# Sequence changes in a minibinder against a PadR family transcriptional regulator

The target is a PadR family transcriptional regulator, and the binder is a minibinder of 86 residues.

Target sequence: MKQARAIIASPQKITSRRGKTFKNDELLILILYLVRINPTHGYEIIKSIENYSMGVYSPSSGVIYPNLTHLEELGYAKTQVAEGARKKFLITATGIDYLDENEQAVERVLVKLKALVLEKHPVKNLEIHYAIENLKISVRSKMRNENITREETDKIAQAIHEATVKINTI

Starting binder sequence: MKKKSKKTVEVRFGGDEFRFDFENGKVKVSASRGSRQLSATFEKDGKKLDSEEYAELIIRALLLIGVPLFELPLLVRRALRKLARQ

Backbone model:
């Protein structure tokens, strides 16, 4: 019943837990998976990783953009200059084949990213946390659509209000 | 029932097990996540669904049982691929 360990020095903001959070090939696979899901800009890849890891892992642009360049060099991704001079990254057919042939590696990377959340904050009720994050991601994704209508935003708001009412009556 | 219209697919991901039962425009997802059993069922009018229609039902069911959105594309692909092999 007693604690067995006296003191555990919490590592300061150590950038590594003995090196990097992801090996080079792991991060490359993660980034390519995100590009496949949604052709996107590099900064949105950073945001997606932060959202999925609930803020526990937040790679810098200095980590992400060299990997995007490497994916291009490998022929797995390509860039398209979007209006506004920002680069948008799209997966190529070769990149799709690579992910399909390495599905187990994709799963390992996603599981590792989720494990970071559990390691830092072992929350007993993770279901509620993921439900909230799923809601946030869904809303942000809809609101990024420049063509979203007032009727669509009203429906989103109504759905959230209904969930709140249901929760308050528990 | 009358024509073996039921198909069952099992998918593993990250230590969780998912069972998908497909029956005449209906999809039921059952999952064991830790000590909890979760299920969701969705149905669409129509006798035969194409891959996109099944994907929509699978996504809805997985979201209802709390699967992180980030994992859905992989799970949906895996489920549909196994379904096509039967």
């Amino acid at each position: 019943m007693k604690q067995a360990r006296a003191i555990i020095a919490s590592p300061q903001k150590i950038t590594s837990r003995r090196g990097k959070t992801f090996k080079n090939d792991e991060l490359l696979i993660l980034i390519l998976y995100l590009v496949r899901i949604n052709p996107t800009h590099g900064y949105e890849i950073i945001k997606s990783i932060e959202n999925y890891s609930m803020g526990v892992y937040s790679p810098s642009s200095g980590v992400i953009y060299p990997n995007l360049t490497h994916l291009e060099e490998l022929g797995y991704a390509k860039t398209q200059v979007a209006e506004g001079a920002r680069k948008k990254f799209l997966i190529t057919a070769t990149g799709i084949d690579y992910l399909d042939e390495n599905e187990q590696a994709v799963e390992r990377v996603l599981v590792k990213l989720k494990a970071l959340v559990l390691e830092k904050h072992p929350v007993k009720n993770l279901e509620i946390h993921y439900a909230i994050e799923n809601l946030k991601i869904s809303v942000r994704s809809k609101m990024r659509n420049e063509n979203i209508t007032r009727e669509e935003t009203d429906k989103i708001a109504q759905a959230i209000h209904e969930a709140t009412v249901k929760i308050n009556t528990i | 029932m009358k024509k073996k219209s039921k198909k069952t697919v099992e998918v593993r991901f990250g230590g969780d097990e998912f069972r998908f039962d497909f029956e005449n425009g209906k999809v039921k997802v059952s999952a064991s996540r830790g000590s909890r059993q979760l299920s969701a069922t969705f149905e669409k009018d129509g006798k035969k669904l194409d891959s996109e229609e099944y994907a929509e039902l699978i996504i809805r069911a997985l979201l209802l049982i709390g699967v992180p959105l980030f994992e859905l594309p992989l799970l949906v692909r895996r489920a549909l691929r196994k379904l096509a092999r039967q």

All structures and binding effects described here are computed, not measured.

## Trial 1: leucine 38 to valine, leucine 69 to valine, proline 73 to lysine, leucine 74 to tyrosine

Together, these four mutations are predicted to leave binding about unchanged, and the working design stays as it was. On the binder's second helix, Leu74 packs on target Glu103, whereas Tyr74 packs on target Tyr33. Pro73 packs on target Ile37, a contact that Lys73 mostly gives up. Val69 keeps the contacts of Leu69 with target Asn134 and Ile137, and strand residue 38 matters little in either form. Two contacts with target Glu107 also disappear: the backbone hydrogen bond of binder Gly14 and the salt bridge of binder Arg78. The new aromatic contact may simply offset these losses.

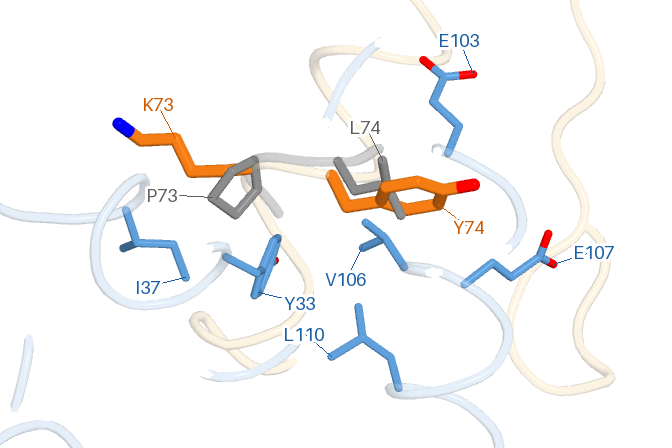
Close-up of leucine 74 to tyrosine and proline 73 to lysine, with the old side chains gray, the new ones orange and target residues including Tyr33, Ile37 and Glu103 blue. Only one of the repeated predictions is pictured each time, with dashes for its possible hydrogen bonds; only those that persist from model to model count as bonds in the text.

## Trial 2: arginine 33 to methionine, isoleucine 65 to leucine, proline 68 to isoleucine, glutamate 71 to serine

This set is expected to reduce affinity strongly, so none of it is carried forward. In the working design, loop residue Pro68 packs on target Tyr130, and helix residue Glu71 forms a salt bridge with target Lys114 and a hydrogen bond with target Tyr52. Arg33, on a strand, lies near Lys114, a like charge, while Ile65 has no steady target contact. The variant has no reliable predicted placement, so its new contacts cannot be read. Serine has no charge with which to replace the Glu71 salt bridge, which may contribute, but the four mutations are not separated.

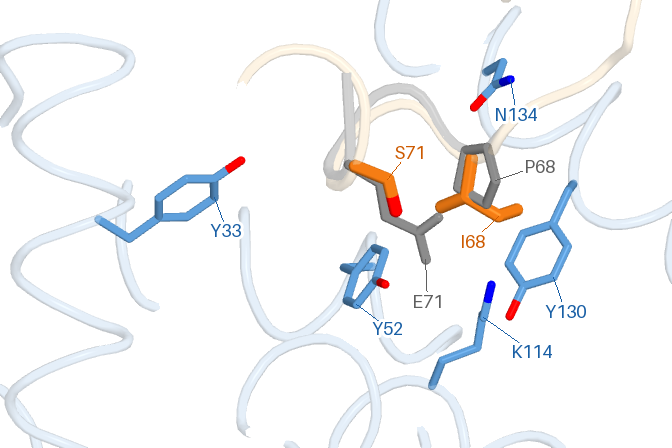
Close-up of proline 68 to isoleucine and glutamate 71 to serine, with the variant laid onto the earlier design's pose near target Tyr52, Lys114 and Tyr130.

## Trial 3: leucine 38 to lysine

This single mutation is predicted to make little difference to binding, and the working design keeps Leu38. On its strand, Leu38 only grazes target Glu127; Lys38 forms a salt bridge with it. Elsewhere, the backbone hydrogen bond from binder Gly14 to target Glu107 is lost. The added charge pairing may be balanced by that loss.

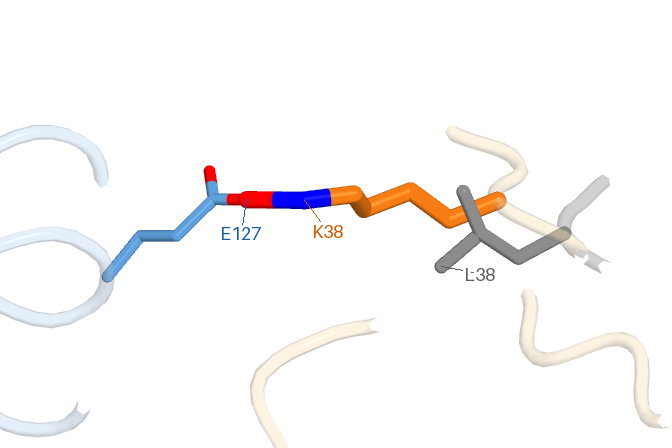
Close-up of leucine 38 to lysine beside target Glu127.

## Trial 4: phenylalanine 13 to alanine, glycine 14 to glutamate, valine 67 to asparagine, proline 73 to methionine

The combined variant is a much poorer predicted binder, and the working design is retained. Before the change, Phe13 on the first strand packs on target Glu107 and Leu110, and Pro73 packs on target Ile37. The backbones of loop residues Gly14 and Val67 hydrogen-bond to target Glu107 and Asn134. No trustworthy arrangement is predicted afterwards. Alanine is far smaller than phenylalanine and offers less surface for packing, a plausible part of the loss, though the trial cannot assign it to one position.

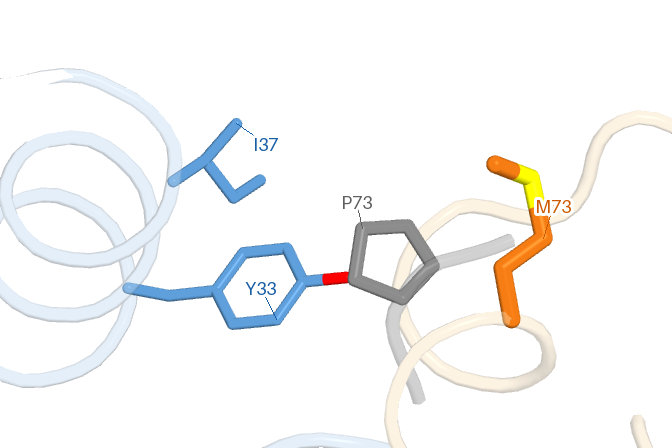
Close-up of proline 73 to methionine, with the variant laid onto the earlier design's pose near target Tyr33 and Ile37.

## Trial 5: proline 73 to aspartate

This mutation alone is predicted to improve binding, and Asp73 enters the working design. At this helix position, Pro73 packs on target Ile37. Asp73 keeps that contact, adds packing on target Tyr33 and forms a salt bridge with target Arg36. The likely reason is charge: a negative side chain suits the positive arginine here.

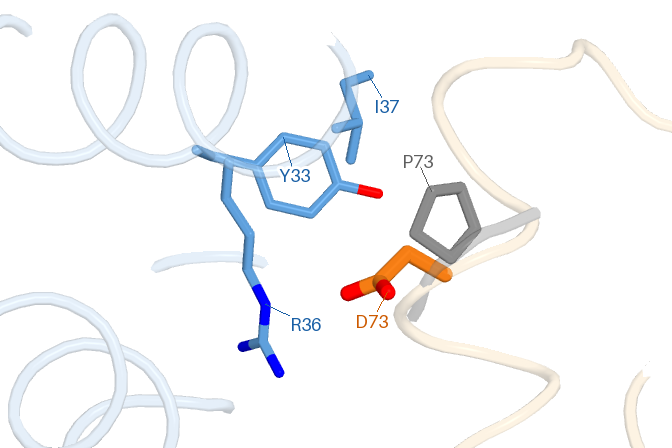
Close-up of proline 73 to aspartate with target Tyr33, Arg36 and Ile37.

## Trial 6: leucine 63 to isoleucine, leucine 69 to glutamate, leucine 72 to phenylalanine, leucine 74 to phenylalanine

With all four mutations, the variant is a better predicted binder than the working design, and all four are carried forward. Phe74 spreads over target Tyr33, Glu103, Val106, Glu107 and Leu110, where Leu74 touches only the three middle residues of that group. On the first helix, Ile63 packs on target Asn134 and Ile137, and its backbone hydrogen-bonds to Asn134; Leu63 makes only slight contact. Glu69 exchanges contact with Asn134 for packing on target Tyr52, and Phe72 adds little direct contact. Binder Asp16 gains a salt bridge with target Lys114, while Gly14 loses its bond to Glu107. Larger aromatic contact at position 74 may help, but the gain belongs to the set.

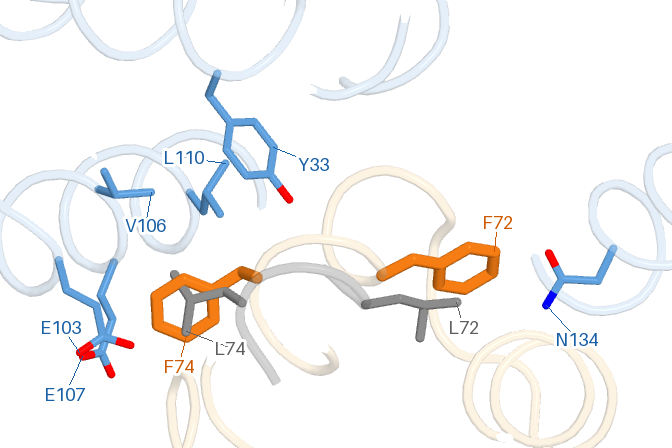
Close-up of leucine 74 to phenylalanine and leucine 72 to phenylalanine near target Tyr33, Val106, Leu110 and Asn134.

## Trial 7: phenylalanine 13 to glutamate, isoleucine 63 to glutamine, glutamate 71 to isoleucine, arginine 81 to phenylalanine

Here the mutations are predicted to impair binding severely, and none is kept. Phe13 had packed on target Glu107, Leu110 and Val111, and Ile63 on Asn134 and Ile137. Glu71 had paired with target Lys114, and Arg81, near the end of the second helix, with target Asp100 and Glu103. The modelled complex is too uncertain to show what replaces them. Charge offers one possible reason: Glu13 would bring a negative group towards target Glu107, while the changes at 71 and 81 remove charges that had opposite partners.

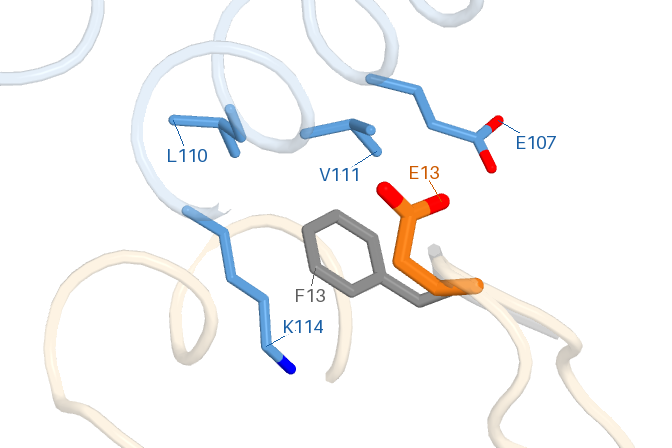
Close-up of phenylalanine 13 to glutamate, with the variant laid onto the earlier design's pose near target Glu107, Leu110, Val111 and Lys114.

## Trial 8: lysine 2 to aspartate, glycine 34 to asparagine, lysine 44 to proline, glycine 66 to serine

This group is expected to enhance affinity, and all four mutations join the working design. Loop residue Asn34 packs on target Val123, where Gly34 had no steady contact. Ser66, in another loop, packs on target Tyr130, which Gly66 only brushes. Residues 2 and 44 touch nothing on the target in either form. Binder Gly14 regains its backbone hydrogen bond to target Glu107, but Glu71 loses its salt bridge with Lys114. Side chains in place of two glycines may provide useful contact surface, although the group is not resolved into separate effects.

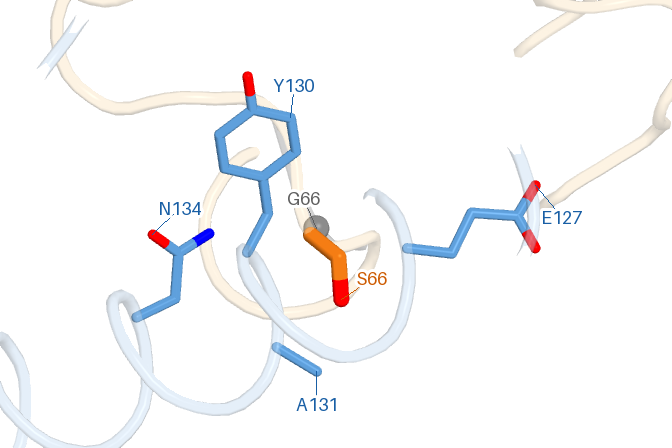
Close-up of glycine 66 to serine near target Tyr130 and Asn134.

## Trial 9: lysine 47 to valine

Replacing this loop lysine is predicted to impair binding, so Lys47 stays. Neither side chain has a steady contact with the target. The one recorded loss is elsewhere, where binder Phe72 no longer packs on target Ile137. The contacts do not show how residue 47 would cause this.

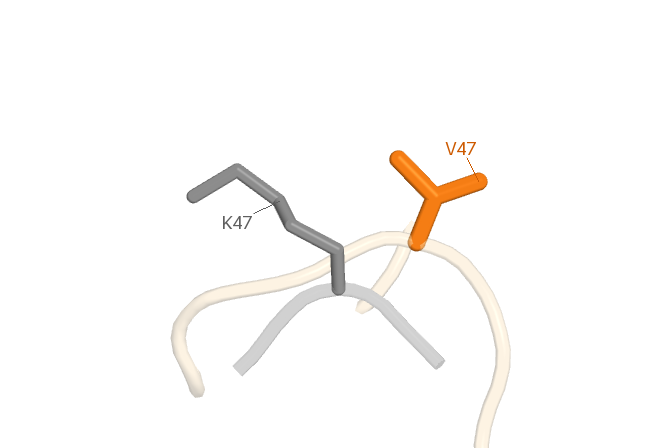
Close-up of lysine 47 to valine, with the old binder laid onto the new pose and no target residue close enough to be drawn.

## Trial 10: arginine 33 to tryptophan, leucine 62 to glutamine, phenylalanine 72 to isoleucine, arginine 78 to tyrosine

The variant is a far poorer predicted binder, and the working design does not change. Arg78 on the second helix forms salt bridges with target Glu103 and Glu107, and Phe72 packs on target Ile137. Leu62 barely reaches Asn134, and Arg33 sits near the like-charged Lys114. The prediction gives no dependable new interface. Tyrosine lacks the positive charge of Arg78, so lost pairing with the two glutamates may contribute, but the other three changes could matter too.

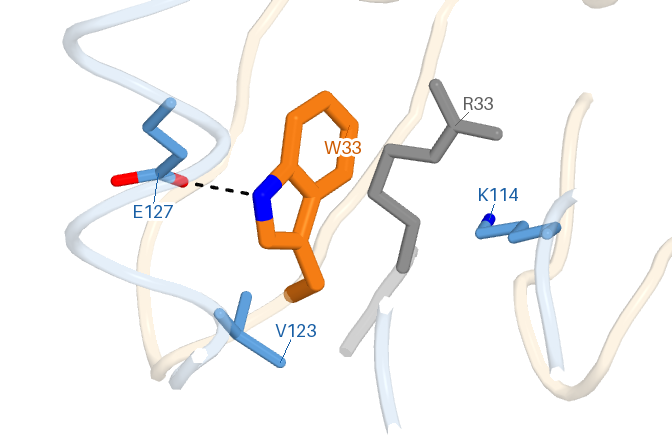
Close-up of arginine 33 to tryptophan near target Lys114, Val123 and Glu127.

## Trial 11: leucine 62 to isoleucine, glutamate 71 to aspartate, phenylalanine 72 to glutamine, arginine 77 to alanine

A large drop in affinity is expected from this combination, and all four positions keep their existing residues. Phe72 packs on target Ile137, while Arg77 packs on target Arg36 despite the like charges. Leu62 and Glu71 make only marginal contacts. What the new side chains do is unclear, because the predicted pose is unreliable. Polar glutamine may suit Ile137 less well than phenylalanine, but this trial does not isolate it.

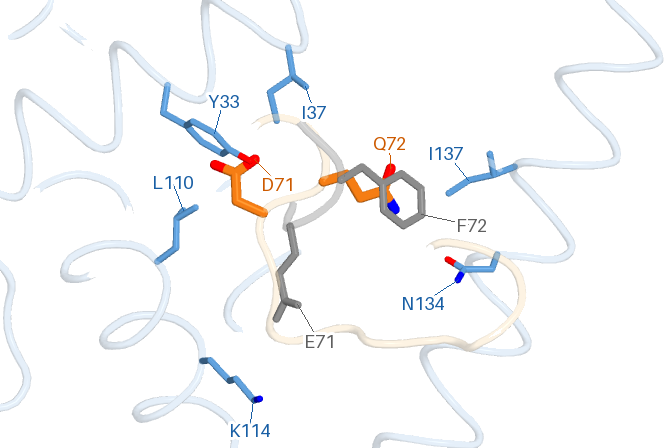
Close-up of phenylalanine 72 to glutamine and glutamate 71 to aspartate, with the variant laid onto the earlier design's pose near target Lys114, Asn134 and Ile137.

## Trial 12: aspartate 16 to glycine, asparagine 34 to tyrosine, phenylalanine 72 to leucine, phenylalanine 74 to isoleucine

Jointly, these mutations are expected to reduce affinity, and the working design stands. Gly16 cannot form the salt bridge that Asp16, on the second strand, makes with target Lys114. Leu72 loses contact with target Ile137, and Ile74 keeps only Glu103 and Val106 from the wider contact surface of Phe74. Tyr34 does gain a hydrogen bond with Lys114 and packing on Leu118, and binder Glu71 and Arg77 gain salt bridges with Lys114 and Asp100. These gains apparently do not make up for the lost aromatic packing and other contacts.

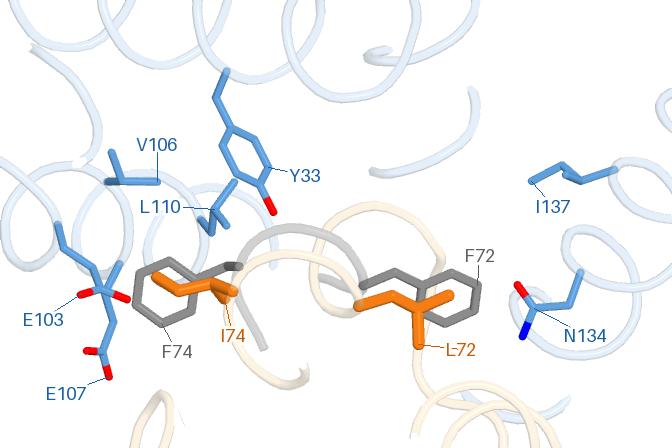
Close-up of phenylalanine 74 to isoleucine and phenylalanine 72 to leucine near target Tyr33, Glu103, Leu110 and Ile137.

## Trial 13: isoleucine 63 to phenylalanine

This mutation gives a poorer predicted binder, and Ile63 is retained. Phe63 still packs on target Asn134 and adds Ile137, but the backbone hydrogen bond to Asn134 is gone. Binder Phe72 also loses its packing on Ile137. The larger aromatic ring may fit less well at this position on the first helix.

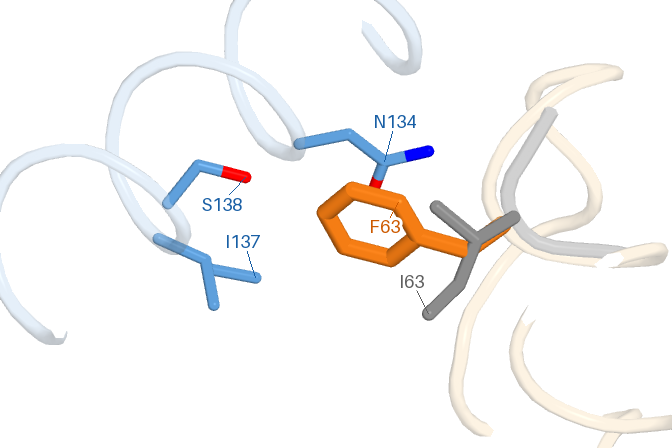
Close-up of isoleucine 63 to phenylalanine near target Asn134, Ile137 and Ser138.

## Trial 14: proline 68 to asparagine, glutamate 69 to aspartate, aspartate 73 to glutamine, phenylalanine 74 to valine

Binding is predicted to be greatly impaired by this set, which is not adopted. The working design has Pro68 on target Tyr130, Glu69 on Ile137, Asp73 paired with target Arg36, and Phe74 packed across Tyr33 to Leu110. No replacement contacts can be assigned with confidence. Uncharged glutamine cannot keep the salt bridge to Arg36, and valine is much smaller than phenylalanine; either may contribute.

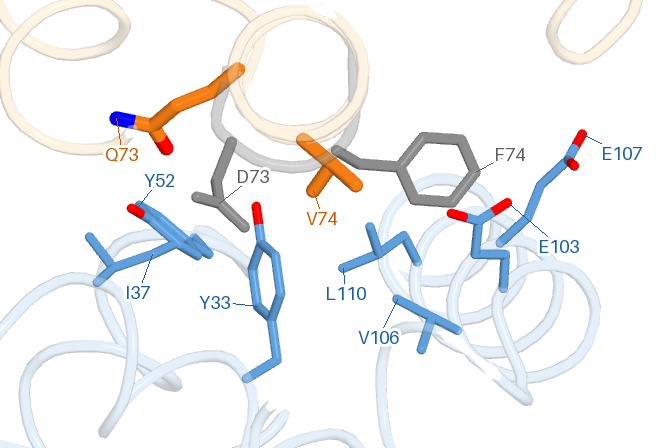
Close-up of phenylalanine 74 to valine and aspartate 73 to glutamine near target Tyr33, Ile37, Glu103 and Leu110.

## Trial 15: asparagine 34 to isoleucine

The single change is predicted to impair binding, leaving Asn34 in the working design. Asn34 packs on target Val123, whereas Ile34 only skims target Glu127. Binder Gly14 loses its bond to target Glu107, and Phe72 its packing on Ile137. Glu71 regains a salt bridge with Lys114, evidently without full compensation. A nonpolar side chain may be less suitable near charged Glu127.

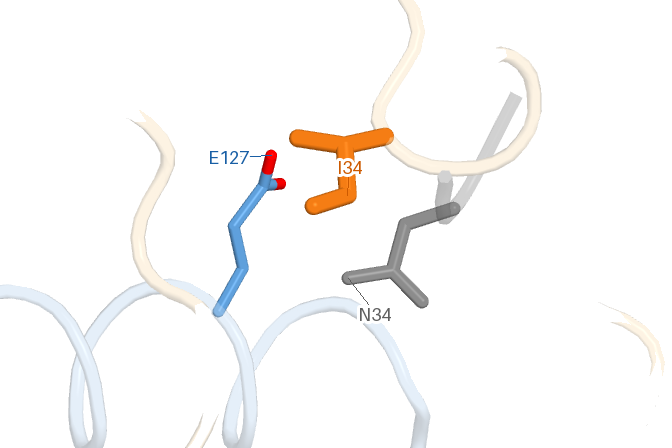
Close-up of asparagine 34 to isoleucine near target Glu127, with the old binder laid onto the new pose.

## Trial 16: isoleucine 63 to valine

Predicted binding is about the same with valine, and the working design keeps Ile63. Both residues pack on target Asn134 and hydrogen-bond to it through their backbone. The two side chains are similar in size and both nonpolar, which probably explains the small effect.

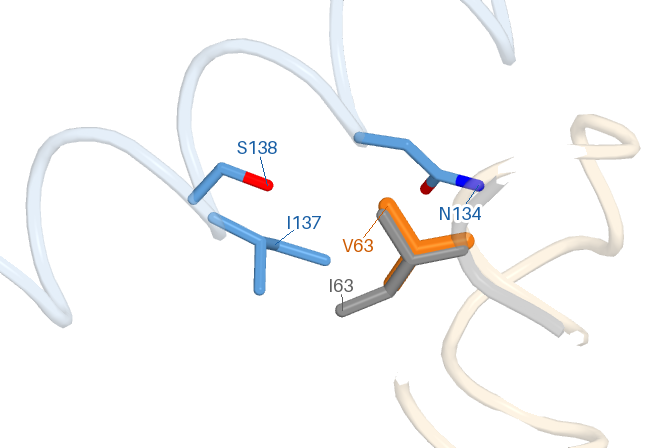
Close-up of isoleucine 63 to valine near target Asn134, Ile137 and Ser138.

## The overall best design

The best design is the working design established in Trial 8. It combines the mutations from Trials 5, 6 and 8 and is a far better predicted binder than the starting design.

Final binder sequence: MDKKSKKTVEVRFGGDEFRFDFENGKVKVSASRNSRQLSATFEPDGKKLDSEEYAELIIRALILISVPEFEFDFLVRRALRKLARQ

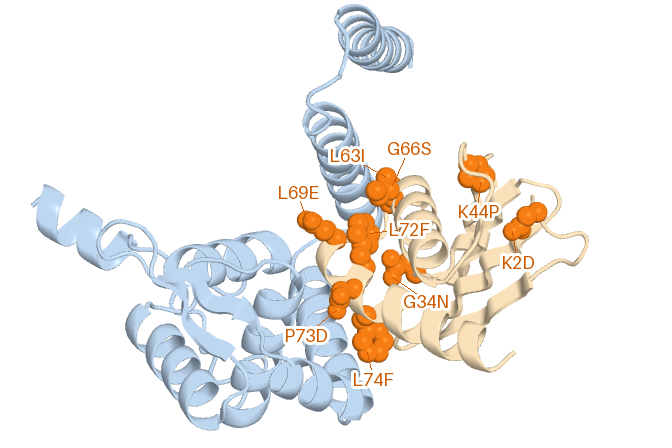
The whole final complex, with the target pale blue, the binder pale orange and the side chains that differ from the start shown as orange spheres.

## What this target wants from a binder

The predictions favor a second binder helix that combines aromatic packing with matched charge. Position 73 gives the clearest lesson: aspartate, tested alone, pairs with target Arg36 and improves predicted binding. At position 74, phenylalanine covers target Tyr33 through Leu110; sets that shorten it to isoleucine or valine do worse. Phenylalanine at 72 is also favored, though only grouped trials test it directly.

Arginines at 78 and 81 suit the acidic patch of target Asp100, Glu103 and Glu107. On the strands, Phe13 packs beside Glu107, Leu110 and Val111, and Asp16 matches Lys114. Their replacements appear only in losing groups, so keeping them is prudent rather than proven.

Near target Asn134, position 63 accepts isoleucine or valine, while phenylalanine is unfavorable. Asparagine at 34 is preferred to isoleucine. Pro68 and Ser66 both pack on Tyr130, but their separate contributions remain unknown. Lys47 is worth keeping even though its contacts do not explain why.

The changes to avoid are those that remove matched charges, shrink the aromatic contacts or put a negative side chain at position 13. An added salt bridge is no guarantee of a gain, as lysine at 38 shows.